The target is a Rha family transcriptional regulator, or possibly one domain of it: MTPIERLVEYFGSQTKTAAALGVSQASVSYWATGITRMSADKAFLAEELTGGVITARELCSAPAQSTAA

The starting binder is a nanobody of 123 residues: QVQLQESGGGLVQPGGSLRLSCAASGFTSNNGVMSWVRQAPGEGREWVSDIFLLGGLIFYADSVKGRFTIARDNVKNTLYLLMDSLKSDDTAVYYCARRDGGINVKDEESFHWGQGTQVTVSS

Folding the sequences together gives this model.
Amino acid sequence: MTPIERLVEYFGSQTKTAAALGVSQASVSYWATGITRMSADKAFLAEELTGGVITARELCSAPAQSTAA
Amino acid sequence: QVQLQESGGGLVQPGGSLRLSCAASGFTSNNGVMSWVRQAPGEGREWVSDIFLLGGLIFYADSVKGRFTIARDNVKNTLYLLMDSLKSDDTAVYYCARRDGGINVKDEESFHWGQGTQVTVSS
């Protein structure tokens, strides 16, 4: 699972995740599909809210490894 | 071993108030979510409220928003549901549930459940 998918599972839904982070549900969906990247401020808030179960480092990482270096 | 024990249910008139308690013991992590879930006769389970144990983030179902308050006493490891302005359709068995935040396997995800406490709202 991607870090965003794990974050959504932690909170239970994209809607609850969005509410936790003070963003729209669409923003969470865009993060999950890779259309946009989560900001560092939201990544650190997510790490704090989850007690480090999902870290800011992994949330700010590039998406899954690609075939291009 | 994890144990959840609800109490505080009873018979109350419409417009009245009740406080439910859920004593939690045996869990080893303070990271997760505790929930109140209710089931009226002949109906499926309805989520009422969540509280995330780390940071205290709270959610309510629209049907109870503004009338119910979830709270937690970290010292006693006790979850509360303060119910105000009760209506007859709040009549249900109320369950306390807990999911640990470190559990990552969604097909194996499980809540620990209490046995429930009956709330009856009638005049």
């Amino acid at each position: 699972m991607t870090p965003i998918e794990r974050l959504v599972e932690y909170f239970g839904s994209q809607t609850k995740t969005a509410a936790a982070l003070g963003v729209s549900q669409a923003s969470v969906s865009y993060w999950a599909t890779g259309i946009t990247r989560m900001s560092a401020d939201k990544a650190f808030l997510a790490e704090e809210l989850t007690g480090g179960v999902i870290t800011a480092r992994e949330l700010c990482s590039a998406p899954a490894q690609s075939t291009a270096a | 071993q994890v144990q959840l024990q609800e109490s505080g249910g009873g018979l109350v008139q419409p417009g009245g108030s009740l406080r439910l308690s859920c004593a939690a013991s045996g869990f080893t992590s303070n990271n997760g979510v505790m929930s109140w879930v209710r089931q009226a006769p002949g109906e499926g389970r309805e989520w009422v409220s969540d509280i995330f144990l780390l940071g205290g983030l709270i959610f309510y179902a629209d049907s109870v928003k503004g009338r119910f308050t979830i709270a937690r006493d970290n010292v006693k490891n006790t979850l509360y549901l303060l119910m105000d302005s009760l209506k007859s359709d709040d009549t249900a068995v109320y369950y306390c549930a807990r999911r640990d935040g470190g559990i990552n396997v969604k097909d194996e995800e499980s809540f620990h459940w209490g046995q429930g406490t009956q709330v009856t709202v009638s005049s």

The site includes the target's helical residues E9, Y10, F11, K16, A19, A20, E48, L49 and T50, and its loop residues G12, G51 and V53. The nanobody faces it with three binding loops, CDR1, CDR2 and CDR3. Numbering is sequential along each chain, not by an antibody scheme.

All structures and changes in binding described here are predictions from a computational model, not experimental observations. Each variant mutates the working design, which is the best binder so far and initially the starting sequence.

Problem. What follows from two CDR3 mutations, R to S at position 99 and N to D at position 104?

Solution. Computed binding goes down. The binder's R99 hydrogen bonds to the backbone of target Y10, while its N104 has no stable partner. Serine may be too short to replace arginine, but the variant has no reliable pose and neither mutation is tested alone.

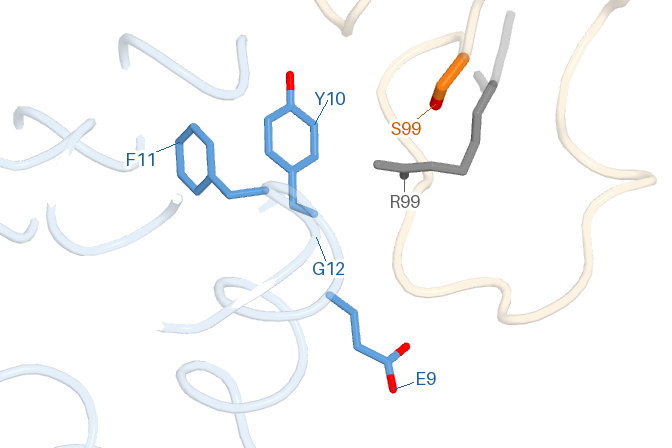
R to S at position 99 near target E9, Y10, F11 and G12, with the old side chain gray, the new one orange and target residues blue. Only one of the repeated predictions is pictured each time, with dashes for its possible hydrogen bonds; the discussion ignores those that don't recur across predictions.

Problem. In CDR2, how does F to S at position 52 fare with F to E at position 59?

Solution. The variant scores far below the working design and cannot be placed with confidence. F52 ordinarily rests against target Y10 and F11, and F59 against target K16 and A19. Exchanging both rings for polar groups probably removes much of this nonpolar packing.

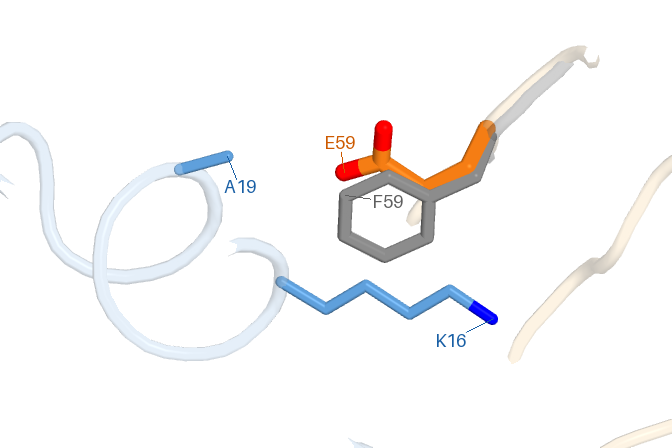
F to E at position 59, overlaid on the earlier pose beside target K16 and A19.

Problem. What is the effect of N to V at position 31, in CDR1, with D to S at position 50, in CDR2?

Solution. The pair is predicted to impair binding severely, leaving the pose uncertain. The binder's N31 hydrogen bonds to target Y10 and the backbone of T50, while its D50 forms a salt bridge with target K16. Valine's side chain cannot hydrogen bond and serine has no charge, so either loss could matter.

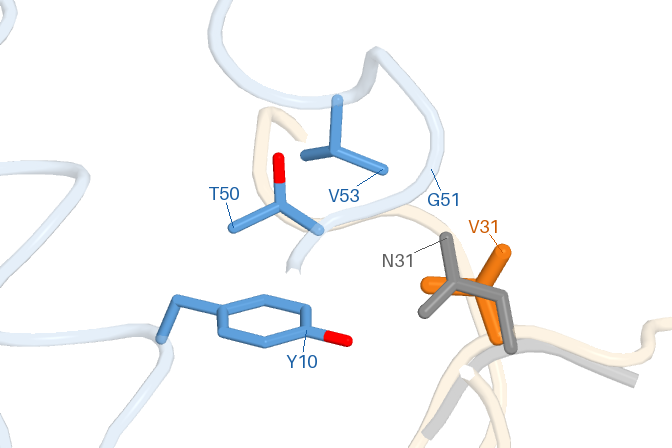
N to V at position 31, overlaid on the earlier pose beside target Y10, T50, G51 and V53.

Problem. How does F to L at position 52 perform alongside F to D at position 59?

Solution. Computed binding goes down sharply, and no dependable pose emerges. Leucine stays hydrophobic but lacks the flat ring that meets target Y10 and F11. Aspartate might attract target K16, yet it seems a poor substitute for a ring lying against K16 and A19.

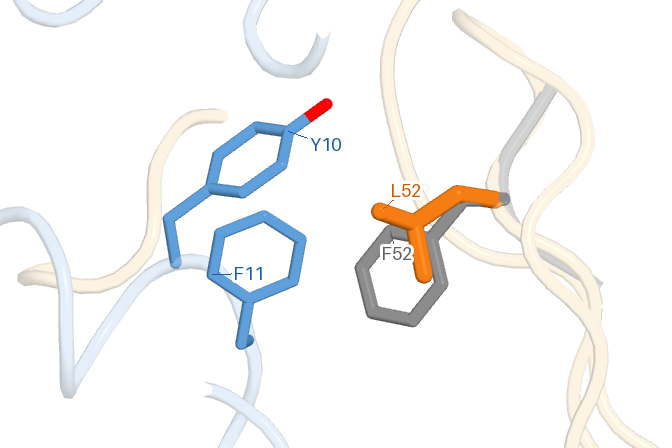
F to L at position 52, overlaid on the earlier pose beside target Y10 and F11.

Problem. What about N to R at position 31 with F to H at position 59?

Solution. This variant scores far below the working design. Its placement is unresolved, so the reasons are tentative: arginine may be too long for asparagine's hydrogen bonds to target Y10 and T50, and the smaller, more polar histidine may cover target K16 and A19 less well.

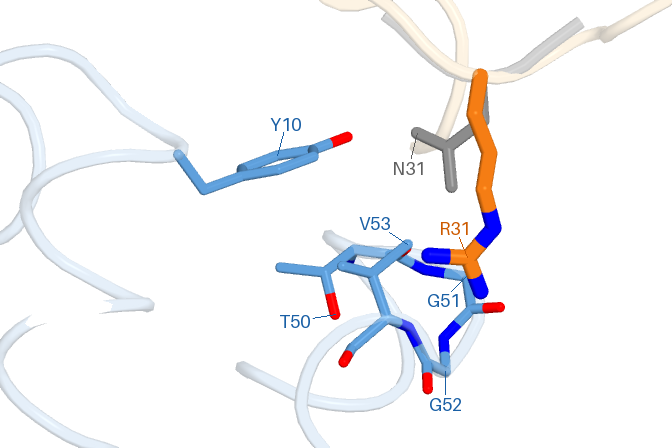
N to R at position 31, overlaid on the earlier pose near target Y10, T50, G51 and V53.

Problem. What happens when F to L at position 52 accompanies V to P at position 105, in CDR3?

Solution. Computed binding goes down, with no convincing pose. The binder gives up its ring against target Y10 and F11. Its V105 only grazes target E9, but proline could reshape the loop, so the decline cannot be assigned to leucine alone.

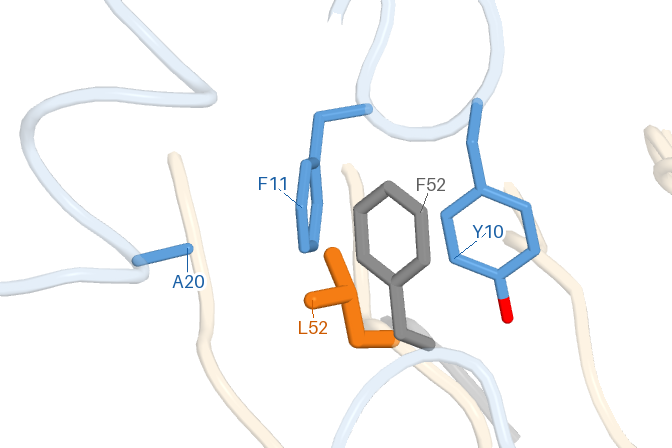
F to L at position 52 near target Y10, F11 and A20.

Problem. What does D to Q at position 50 do by itself?

Solution. It is predicted to impair binding. Glutamine is polar but neutral, so it cannot keep the salt bridge to target K16. Although the new pose is uncertain, this single mutation suggests that the negative charge is useful.

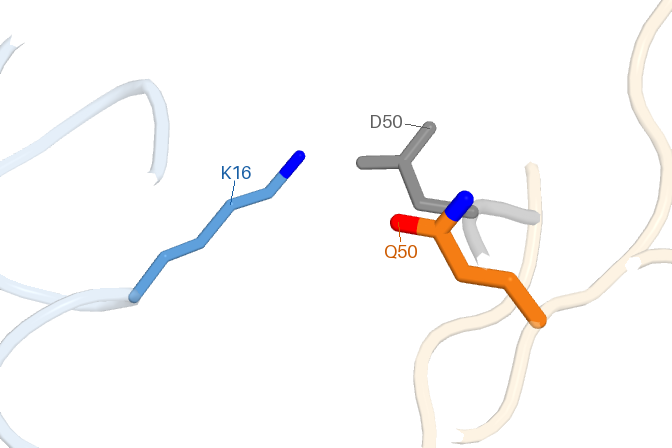
D to Q at position 50 beside target K16.

Problem. How does L to I at position 54, in CDR2, fare with G to F at position 101, in CDR3?

Solution. The variant scores above the working design, and both mutations are carried forward. The binder's L54 only skims target E48 through G51, whereas isoleucine settles against G51. Its G101 hardly reaches target Y10 and V53, whereas phenylalanine packs against Y10. Firmer contact at either position could explain the gain.

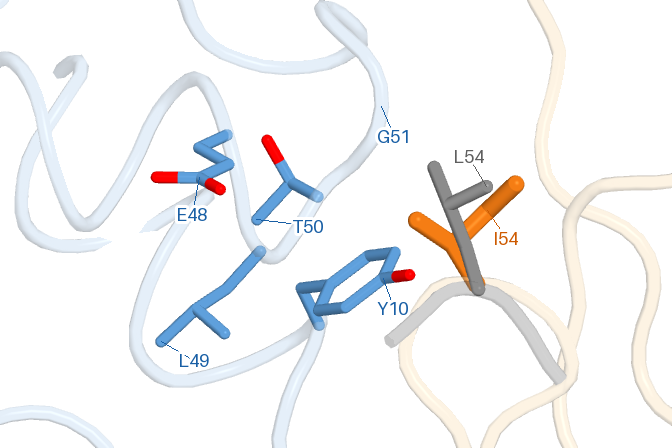
L to I at position 54 near target Y10 and E48 through G51.

Problem. What comes of L to Q at position 57, in CDR2?

Solution. Computed binding goes up, and Q57 joins the working design. Glutamine keeps leucine's contacts with target F11 and A20 and also reaches L49. No new hydrogen bond appears, so the benefit may come from its reach more than its polarity.

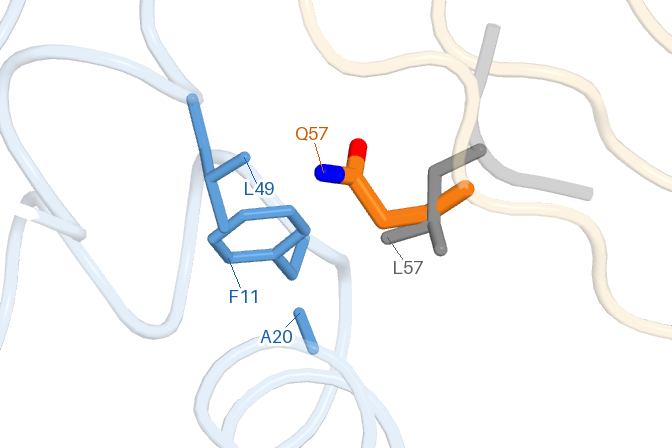
L to Q at position 57 beside target F11, A20 and L49.

Problem. How does the binder respond to R to F at position 99?

Solution. Computed binding goes down steeply, and the pose becomes unreliable. In the current working design R99 only brushes target E9, so its contacts do not explain a loss this large. Its charge or its influence on CDR3 shape may matter.

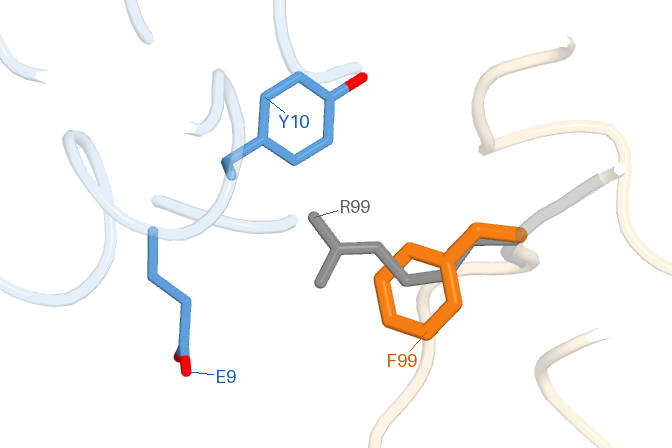
R to F at position 99, overlaid on the earlier pose beside target E9 and Y10.

Problem. What results from Q to I at position 57 with F to P at position 101?

Solution. The pair is predicted to improve binding greatly, and both mutations are kept. I57 lies against target A20 and L49, giving up F11, while P101 retains target Y10 and adds V53. Elsewhere, the binder's N31 gains packing with target Y10, its F59 with target A19, and its R99 hydrogen bonds to the Y10 backbone. Proline's rigid ring may hold CDR3 in a suitable shape, although the two mutations' shares cannot be separated.

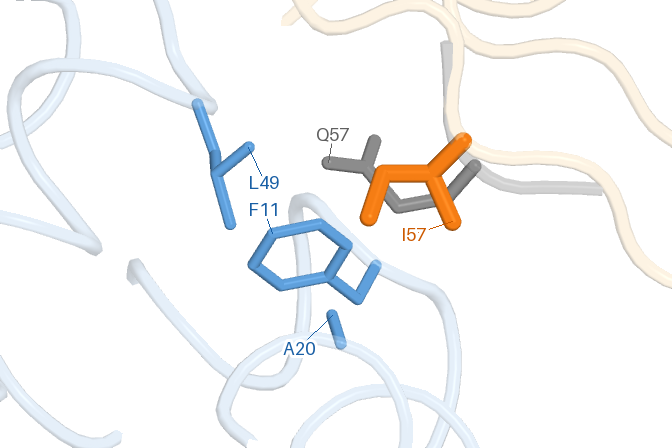
Q to I at position 57 near target F11, A20 and L49.

Problem. What results from I to W at position 57 with P to M at position 101?

Solution. The variant scores far below the working design and has no trustworthy pose. Tryptophan may be too bulky beside target A20 and L49, and flexible methionine may not reproduce proline's compact fit against target Y10 and V53.

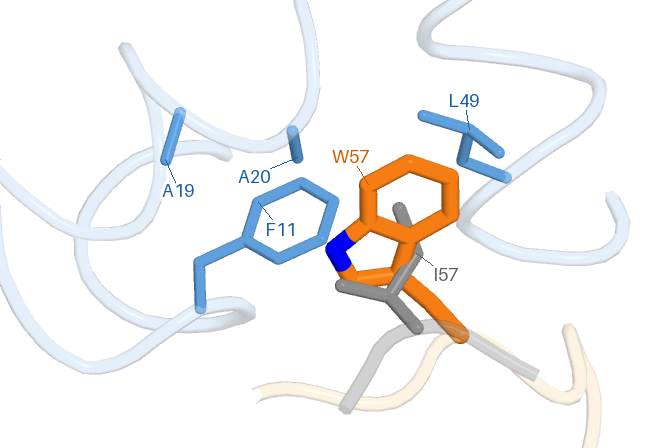
I to W at position 57 near target F11, A19, A20 and L49.

Problem. What does P to D at position 101 do alone?

Solution. It is predicted to impair binding strongly. Aspartate still meets target Y10 but loses V53. The binder also loses N31's packing with target Y10, F59's with target A19, and R99's hydrogen bond to the target E9 backbone. A charge probably suits this largely nonpolar patch poorly, and the scattered losses suggest that proline helps position the wider interface.

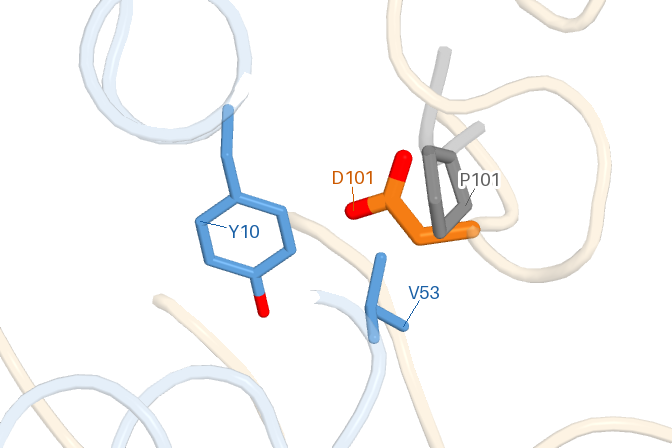
P to D at position 101 beside target Y10 and V53.

Problem. How does D to R at position 50 fare with P to L at position 101?

Solution. Computed binding goes down a long way, with no credible placement. Arginine puts a positive charge where aspartate pairs with target K16, which likely causes repulsion. Leucine removes proline's backbone constraint beside target Y10 and V53, and may add to the cost.

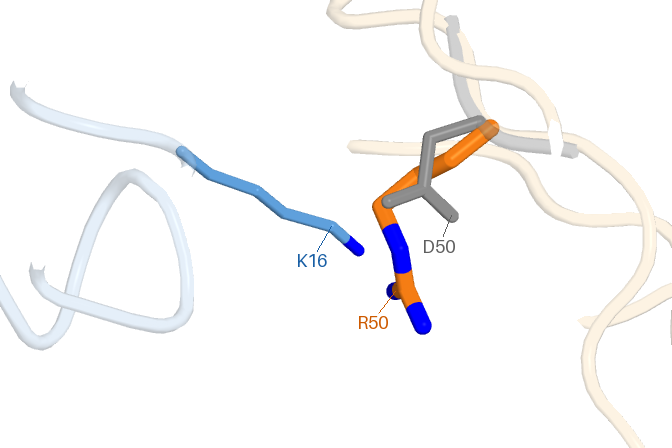
D to R at position 50, overlaid on the earlier pose beside target K16.

Problem. What is the effect of I to Q at position 54?

Solution. The variant scores below the working design. Glutamine keeps the contact with target G51 and adds T50, and the binder's N104 gains a hydrogen bond to target E9. These additions do not explain the decline, though partly burying a polar amide could carry a cost.

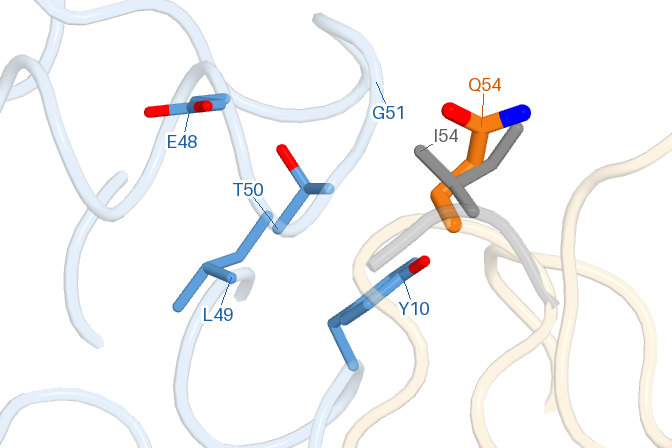
I to Q at position 54 near target Y10 and E48 through G51.

Problem. What follows from F to Y at position 52 with V to I at position 105?

Solution. Computed binding goes down markedly. Tyrosine keeps the packing with target Y10 and F11 and adds a hydrogen bond to the F11 backbone, while isoleucine meets target G12 as valine does. However, the binder's N31 and P101 both lose their packing against Y10. One or both larger side chains may shift the fit, at a cost that even a further hydrogen bond, from binder N104 to target E9, does not repay.

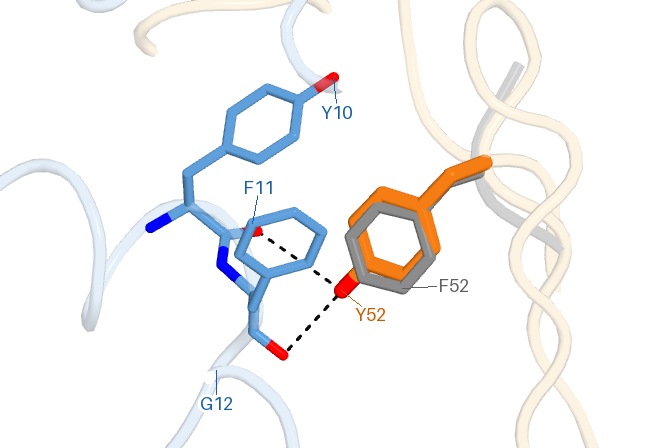
F to Y at position 52 beside target Y10, F11 and G12.

Problem. In CDR3, how does G to Y at position 102 perform?

Solution. It scores far below the working design. Glycine makes only glancing contact with target E9. Tyrosine reaches target V53, but the binder's P101 loses that same partner, while its F59 parts from target A19 and its V105 from target G12. The ring appears to displace existing packing, and the loop may also need glycine's flexibility.

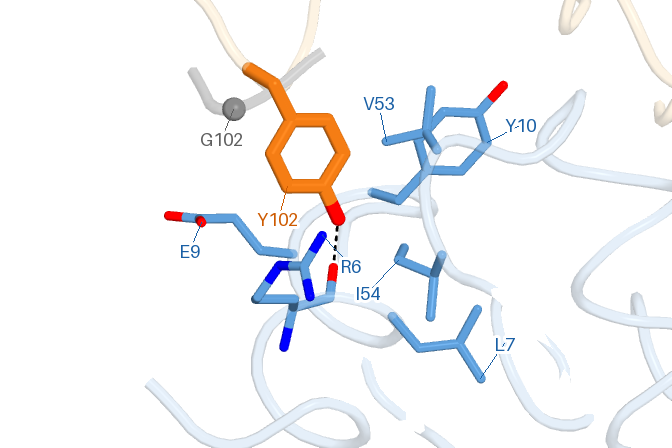
G to Y at position 102 near target residues including E9, Y10 and V53.

Problem. What happens with N to H at position 31?

Solution. The mutation is predicted to impair binding substantially. Asparagine packs against target Y10 and hydrogen bonds to both Y10 and the T50 backbone. Histidine instead bonds to the target G51 backbone and rests on G51 and V53. The binder's P101 also loses Y10, although its N104 gains a hydrogen bond to target E9. The hold on Y10 seems worth more than these replacements.

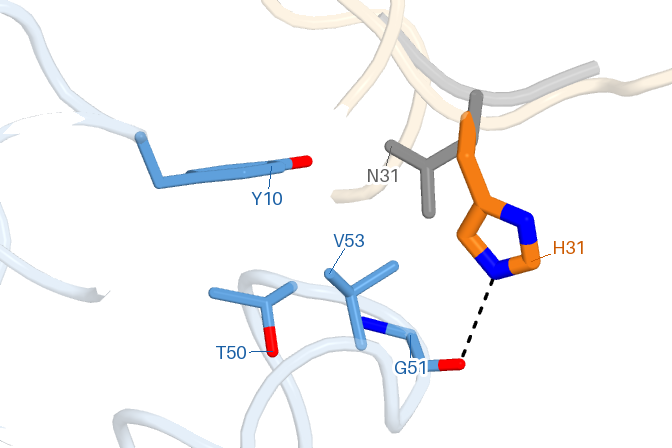
N to H at position 31 near target Y10, T50, G51 and V53.

Problem. What comes of R to G at position 99?

Solution. Computed binding goes down sharply. In this working design, arginine hydrogen bonds to the backbone of target E9 and Y10. Glycine makes no lasting contact, and the binder's N31 loses its packing against Y10. Arginine's long side chain probably anchors CDR3 to this part of the target.

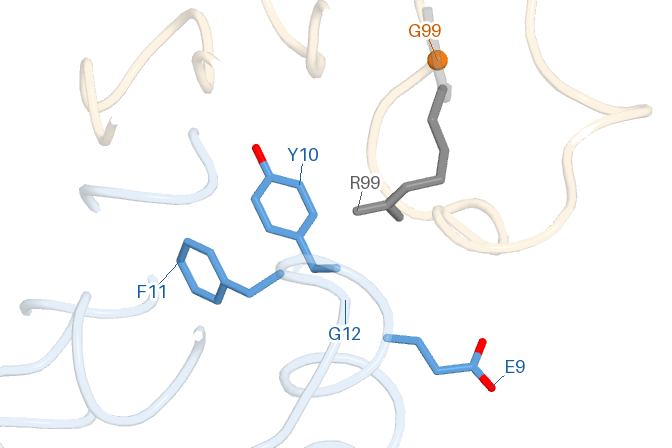
R to G at position 99 near target E9, Y10, F11 and G12.

The best design overall scores far above the start in predicted binding and has a confidently modelled interface. It carries L to I at position 54, L to I at position 57 and G to P at position 101.

Its sequence is: QVQLQESGGGLVQPGGSLRLSCAASGFTSNNGVMSWVRQAPGEGREWVSDIFLIGGIIFYADSVKGRFTIARDNVKNTLYLLMDSLKSDDTAVYYCARRDPGINVKDEESFHWGQGTQVTVSS

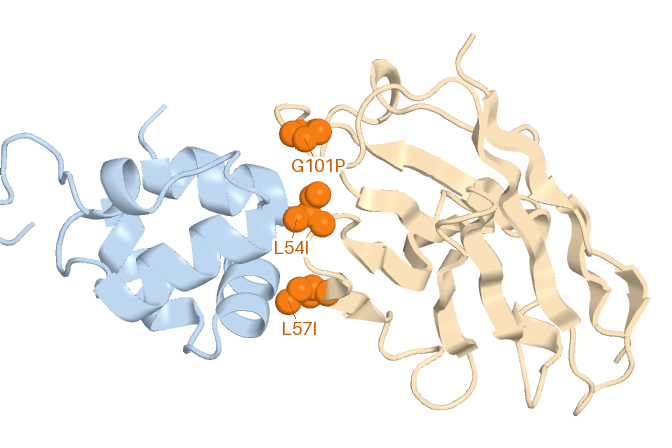
The final complex, with the target pale blue, the binder pale orange and side chains that differ from the start shown as orange spheres.

The predictions favor a binder that surrounds target Y10. That means a small hydrogen bonding asparagine at position 31, a phenylalanine ring at 52 that also meets target F11, an arginine at 99 reaching the target backbone, and a compact proline at 101 spanning target Y10 and V53. Around target K16, they favor a negative charge at binder position 50, with aromatic packing from F59 and the untested framework residue W47. Branched nonpolar side chains complete the modelled fit, with binder I54 against target G51, I57 against target A20 and L49, and V105 against target G12. Position 57 also accepts glutamine.

The predictions disfavor replacing the binder's N31, D50 or R99, or putting glutamine at 54, aspartate at 101 or a large ring at 102. Paired mutations also warn, less directly, against altering F52 or F59 and against tryptophan at 57. Throughout, they favor preserving the packing around target Y10 over adding a hydrogen bond at its expense.